Designing a minibinder against a ribosomal protein S18-alanine N-acetyltransferase

The site on this Erysipelotrichaceae enzyme posed a mixed chemical problem. Its aromatic side chains offered greasy surface to cover, but they lay among acids, amides and basic groups that are costly to bury without a partner.

Target sequence: MIREMKESDLAAVARLEKECFTSCWSEEQYRAELSENAFSHLYVLVEGEELIGYLVYWITFETAQLCKLAVAPAHRRKGHATALMEQMMHAAGQAQCEFITLEVRVSNRSAIALYERFGFTRAGLRKGYYQDNGEDAYVYACAIGGSIQ

Starting binder, 70 residues: MNREELLRILEALKNSKEISEREREFAEMLYRMVKRFDTESLINIAWNQAGQVALKDPKIYEMYLEWLRQ

Co-folded model of the target and the binder:
């Protein structure tokens, strides 16, 4: 089940983040995101009582920005990332965003495939974007609501 | 991405007369977050977001492009 993130989730979110990312937001940073960023939308995916995924995106004006999307390694390839993406795509449509944008490692083929299935296309390249190994990022974007007029 | 230059761009954006009040509020929120946290992913997302808002203020956008090239 996907539901809004709450303060009691943050320890589990921070633990899962260390399994999924090299540039980790701290529990303090997540707390600030939850309580101090009015543009942020934070959700968790819970199976039974276990937190197995989460989603953070910003909706600002004409655009949304995917910030974090994670599924626990043991729970992957079961449609959970698709469900989290569907939540974001629906919310951005409800907010009348024209575009959603994100950055992804050029080597992350599974994430890229997921985004392309949702209609994202390559919009740019950021060289040396990731500090841990100097890897480039693709910038991906998805038009919402027929922005071609 | 240089954190100090990002803070300068956000400072300019939060005071810009060329963008909306809501956009200035967003820039101020980003400024506070970037001042508190230097996490790579936050800095990188904030650079992207700052660029999107800066498109509406040509003087700030020129400054943004100059620093992005370097």
């Amino acid at each position: 089940m996907i539901r809004e993130m709450k303060e009691s989730d943050l320890a589990a979110v921070a633990r899962l983040e260390k399994e999924c990312f090299t540039s980790c937001w701290s529990e303090e940073q997540y707390r600030a995101e939850l309580s101090e960023n009015a543009f942020s939308h934070l959700y968790v995916l819970v199976e039974g009582e276990e937190l197995i995924g989460y989603l953070v995106y910003w909706i600002t004006f004409e655009t949304a920005q995917l910030c974090k999307l994670a599924v626990a390694p043991a729970h992957r390839r079961k449609g959970h990332a698709t469900a989290l993406m569907e939540q974001m795509m629906h919310a951005a449509g409800q907010a009348q965003c024209e575009f959603i944008t994100l950055e992804v490692r050029v080597s992350n083929r599974s994430a890229i495939a997921l985004y392309e299935r949702f209609g994202f296309t390559r919009a740019g390249l950021r060289k040396g974007y990731y500090q841990d190994n100097g890897e480039d990022a693709y910038v991906y974007a998805c038009a919402i609501g027929g922005s071609i007029q | 991405m240089n954190r100090e230059e990002l803070l300068r761009i956000l400072e300019a954006l939060k005071n810009s007369k060329e963008i909306s009040e809501r956009e200035r509020e967003f820039a101020e929120m980003l400024y506070r977050m970037v001042k508190r946290f230097d996490t790579e992913s936050l800095i990188n997302i904030a650079w992207n977001q700052a660029g999107q808002v800066a498109l509406k203020d040509p003087k700030i956008y020129e400054m943004y492009l100059e620093w992005l090239r370097q």

All structures and binding outcomes here were computed, and none was measured in the lab. Each design placed replacements in the binder that led at the time, called the parent.

The first design was M33I/N44W. Binder M33 had rested on target A32, while N44 lay against target Y129 and hydrogen-bonded to its backbone. With these installed, the model predicted an equivalent binder, and the parent stayed. The isoleucine only grazed its neighbours, and the tryptophan traded the backbone bond for contact with target R126 and Y129, suggesting that position 44 had room for a ring.

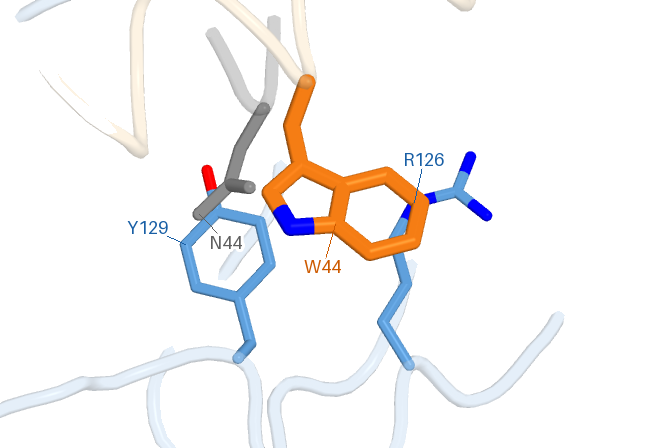
N44W beside target R126 and Y129, with the old side chain gray, the new one orange and target residues blue. Throughout, dashed lines are the polar contacts of just the one model drawn; the discussion ignores those that don't recur across predictions.

In F26D/F37I, both replacements removed phenylalanines. Binder F26 had nestled among target F39, W58, T60 and F61, and F37 had covered target E28, Q29 and A32. The predicted effect on binding was a large reduction, and the pair was dropped. The binder moved, leaving the aspartate touching only target F61 and the isoleucine brushing target W58. Losing both rings probably removed much of the buried nonpolar surface.

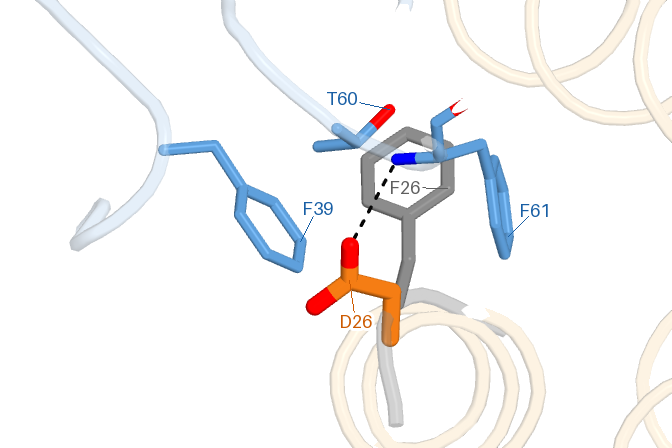
F26D with target F39, T60 and F61, the old binder overlaid on the new pose.

E40R/N48H altered the third helix. Binder E40 had touched target Y130 and Q131, bonding to the latter's backbone, and N48 had hydrogen-bonded to target Q65 and E103. Predicted affinity stayed about the same, so the parent was retained. The arginine still bonded to target Q131, whose amide can partner either charge. The histidine made only faint contacts, suggesting that the asparagine's bonds were dispensable here.

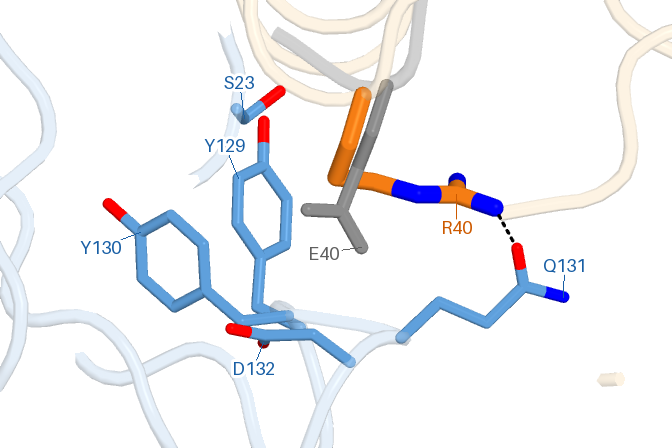
E40R near target Y129, Y130 and Q131.

R22Q/R36H replaced two arginines. Binder R22 had lain along target F39 and F61, and R36 had formed salt bridges with target E28 and E36. Modelled binding deteriorated sharply, and neither replacement was kept. The variant could not be placed reliably, so its contacts were unknown. Shorter, largely uncharged side chains plausibly sacrificed both aromatic contact and attraction to the glutamates.

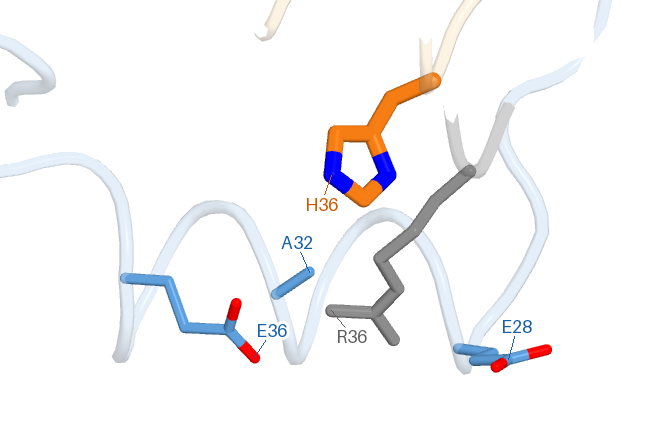
R36H with target E28, A32 and E36, the variant overlaid on the parent's pose.

F37L/N44S returned to binder F37, over target E28, Q29 and A32, and binder N44, against target Y129. The result was predicted to be a far inferior binder and was set aside. The serine still touched and bonded to target Y129, but the leucine missed target A32, as did binder M33. Since position 44 had accepted tryptophan, the missing phenylalanine was the likelier cause, though this was not isolated.

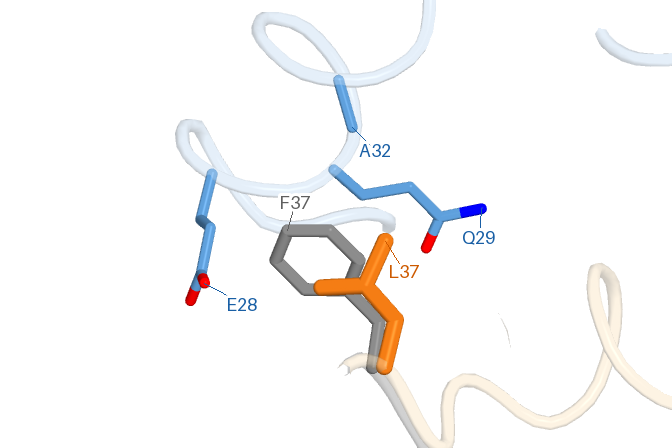
F37L with target E28, Q29 and A32.

Next came T39V/L68D. Binder T39 had touched target W25 and hydrogen-bonded to target Q29, whereas L68, in the fourth helix, had no lasting contact. The computed effect was an improvement, and this design became the parent. The valine made only glancing contacts, while the aspartate formed a salt bridge with target R126, which binder M1 and N48 now also reached. The new charge pair offered the simplest explanation, although the valine may have contributed.

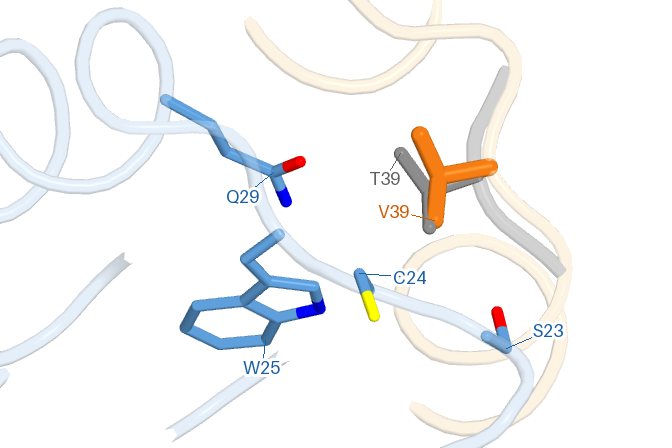
T39V with target S23, C24, W25 and Q29.

E23R/N44H changed binder E23, which leaned on target F61, and binder N44, the partner of target Y129. Predicted affinity was essentially unchanged, and the parent stood. The arginine kept the F61 contact and added a salt bridge to target E62. The histidine stayed against target Y129 without the backbone bond, and binder M1 left target R126. Gains and losses may have cancelled, or the bridge may have been worth little.

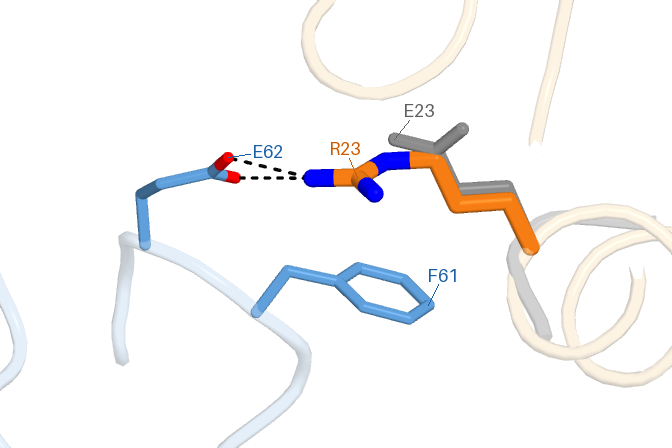
E23R with target F61 and E62.

M33Y/N44H paired the same histidine with a replacement of binder M33, which sat on target A32. Binding was expected to persist about unchanged, so neither was adopted. The tyrosine extended to target E33 and W58 and hydrogen-bonded to E33, and this time the histidine bonded to the target Y129 backbone. Binder R22 lost target F39 and M1 lost target R126, perhaps offsetting the added contact.

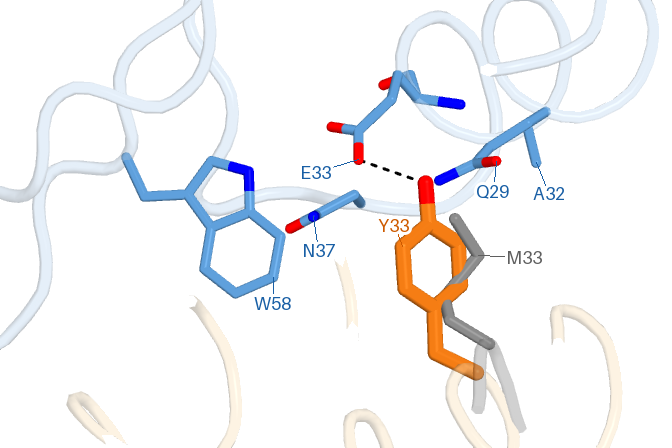
M33Y among target A32, E33 and W58.

In M29L/N44H, the histidine accompanied a replacement of binder M29, which touched target N37. The model predicted an equivalent binder, and the parent was kept. The leucine reached target F39 as well as N37, and the histidine preserved the asparagine's interactions with target Y129. Both replacements apparently did much the same job as the originals.

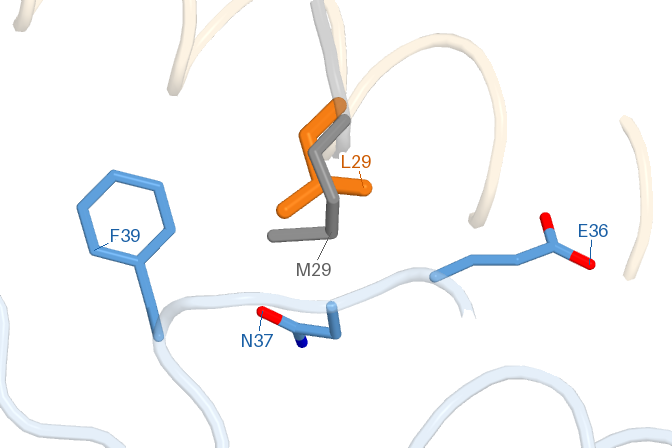
M29L near target E36, N37 and F39.

E23N/L42Y replaced binder E23, against target F61, and binder L42, against target W58. The predicted effect on binding was an improvement, making this the new parent. The asparagine scarcely met target F61, but the tyrosine spanned target W25, E33 and W58 and hydrogen-bonded to E33. A ring with a hydroxyl tip seemed well suited to two tryptophans and a carboxylate, though removing an acid near target E62 could also have helped.

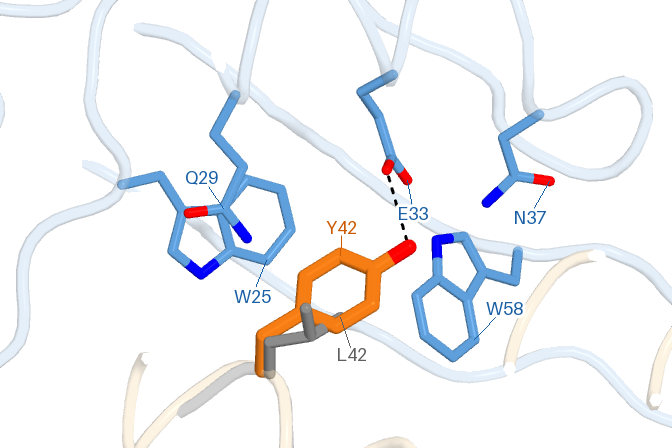
L42Y among target W25, E33 and W58.

N48H/D68L involved two partners of target R126. Binder N48 had by now bonded to target E103, R126 and Y129, and D68 supplied the salt bridge. Predicted affinity went down, and the design was discarded. Both new side chains made only marginal contact. Because N48H had been tolerated earlier, the lost salt bridge was the stronger suspect, although the asparagine's bonds differed in this parent and might have mattered more.

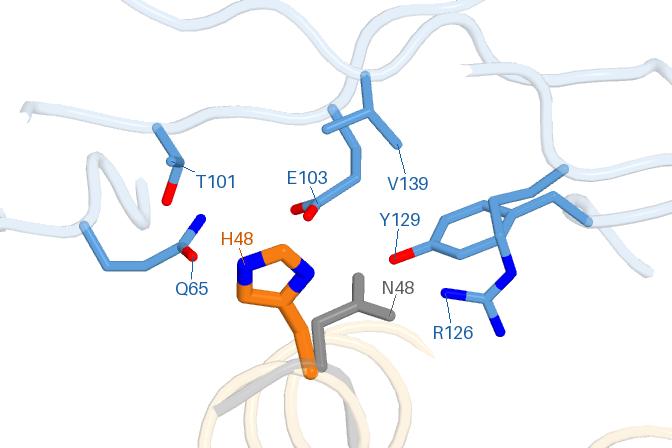
N48H near target Q65, E103, R126 and Y129.

R22F/I45H changed binder R22, against target F61, and binder I45, seated on target W58, Q65 and C67. Modelled binding deteriorated, and the parent remained. The phenylalanine touched target F39 and F61, and the histidine added hydrogen bonds to target Q65 and the C67 backbone. However, binder F26 lost target W58, and N44 and N48 lost their bonds to target Y129. A polar ring may have fitted the isoleucine's seat poorly, or the arginine's charge may have been missed.

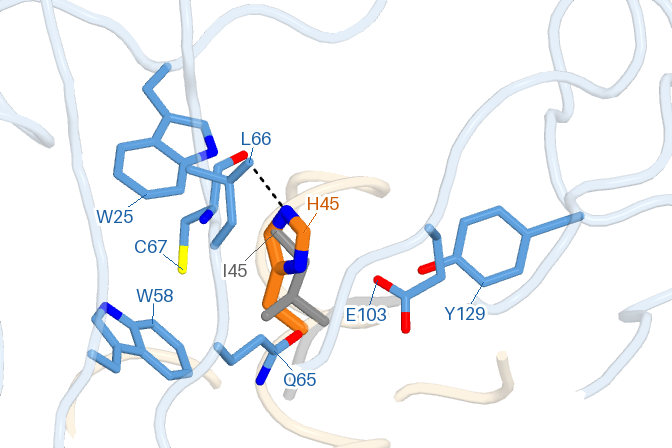
I45H with target W58, Q65 and C67.

F26H/F37T revisited binder F26, then on target F39, W58 and T60, and binder F37, on target E28, Q29 and A32. The pair was predicted to give a far inferior binder and was not carried forward. The binder settled differently, with the histidine near target F39, T60 and F61 but off W58, and the threonine making no consistent contact. Smaller, more polar side chains apparently could not hold the original arrangement.

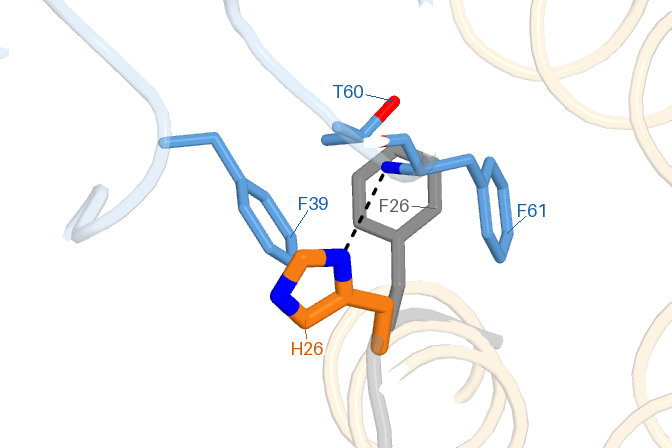
F26H with target F39, T60 and F61, the old binder overlaid on the new pose.

N23R/M63Q replaced binder N23, which skimmed target F61, and binder M63, which had no regular contact with the target. The computed effect was an improvement, and the design became the parent. The arginine lay on target F61 and formed a salt bridge with target E62, and binder F26 regained F61. The glutamine stayed clear of the target. The bridge was a plausible contributor, but it had brought no net gain alongside N44H, so the different parent or an indirect effect of M63Q may have mattered.

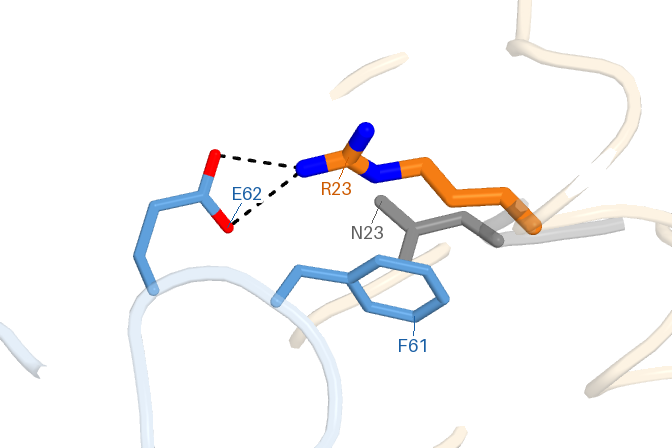
N23R with target F61 and E62.

R23Y/E40H changed that arginine and binder E40, which bonded to the side chain and backbone of target Q131. Predicted affinity fell, so the parent was retained. The tyrosine kept target F61 but could not form the salt bridge. The histidine still touched target Q131 but bonded to the target Y129 backbone instead, and binder F26 lost target W58. Either lost polar interaction could have explained the decline.

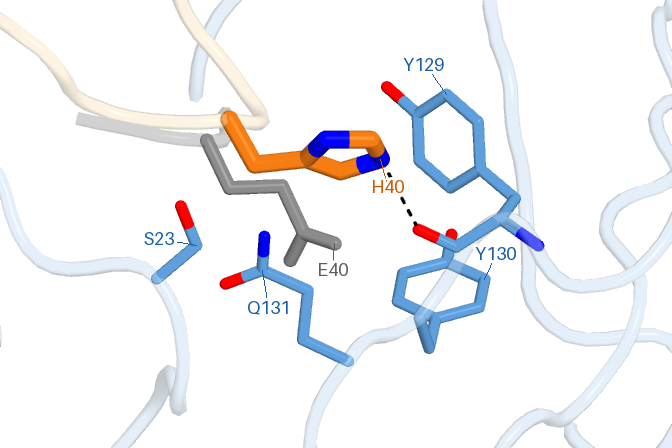
E40H near target Y129, Y130 and Q131.

R23F/S41L also replaced binder R23, the partner of target F61 and E62, along with binder S41, which hydrogen-bonded to target S23 and W25. Binding was predicted to deteriorate greatly, and the pair was rejected. The phenylalanine kept only target F61. The leucine lost the serine's bonds and lay against target Y129, while binder Y42 lost target W25. Since the previous aromatic at position 23 had accompanied a milder decline, crowding a small polar site with leucine probably added much of the damage.

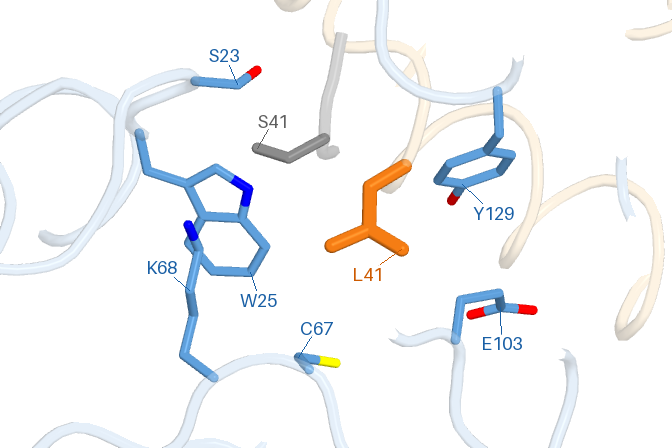
S41L near target S23, W25 and Y129.

The best design overall was the one produced by N23R/M63Q, carrying E23R/T39V/L42Y/M63Q/L68D relative to the start. It was predicted to bind far better than the starting binder, with a confidently modelled interface.

Its sequence: MNREELLRILEALKNSKEISERRREFAEMLYRMVKRFDVESYINIAWNQAGQVALKDPKIYEQYLEWDRQ

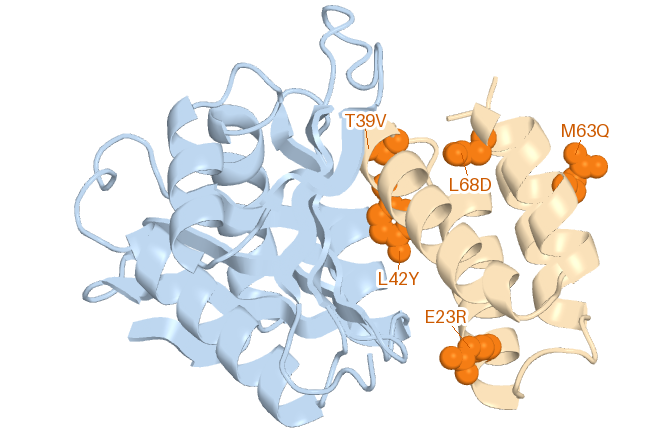
The whole final complex, with the target pale blue, the binder pale orange and side chains that differ from the start as orange spheres.

The predictions favored an aromatic core, though paired replacements left individual credit uncertain. Binder F26 covered target F39, W58, T60 and F61, and binder F37 covered target E28, Q29 and A32. Binder Y42 joined target W25 and W58 while bonding to E33, with the nonpolar I45 on target W58, Q65 and C67. Position 41 appeared to need a small hydrogen-bonding residue for target S23 and W25.

Around that core, the predictions favored complementary charges: binder R36 for target E28 and E36, binder D68 for target R126 and, less certainly, binder R23 for target E62. Binder R22 was best left along target F39 and F61, and position 40 seemed to suit a long polar side chain that bonded to target Q131. Binder positions 29, 33 and 44 tolerated some variety. The modelled outcomes argued against shrinking the phenylalanines, putting bulk at position 41, removing the charged partners, or making position 45 polar merely to add hydrogen bonds.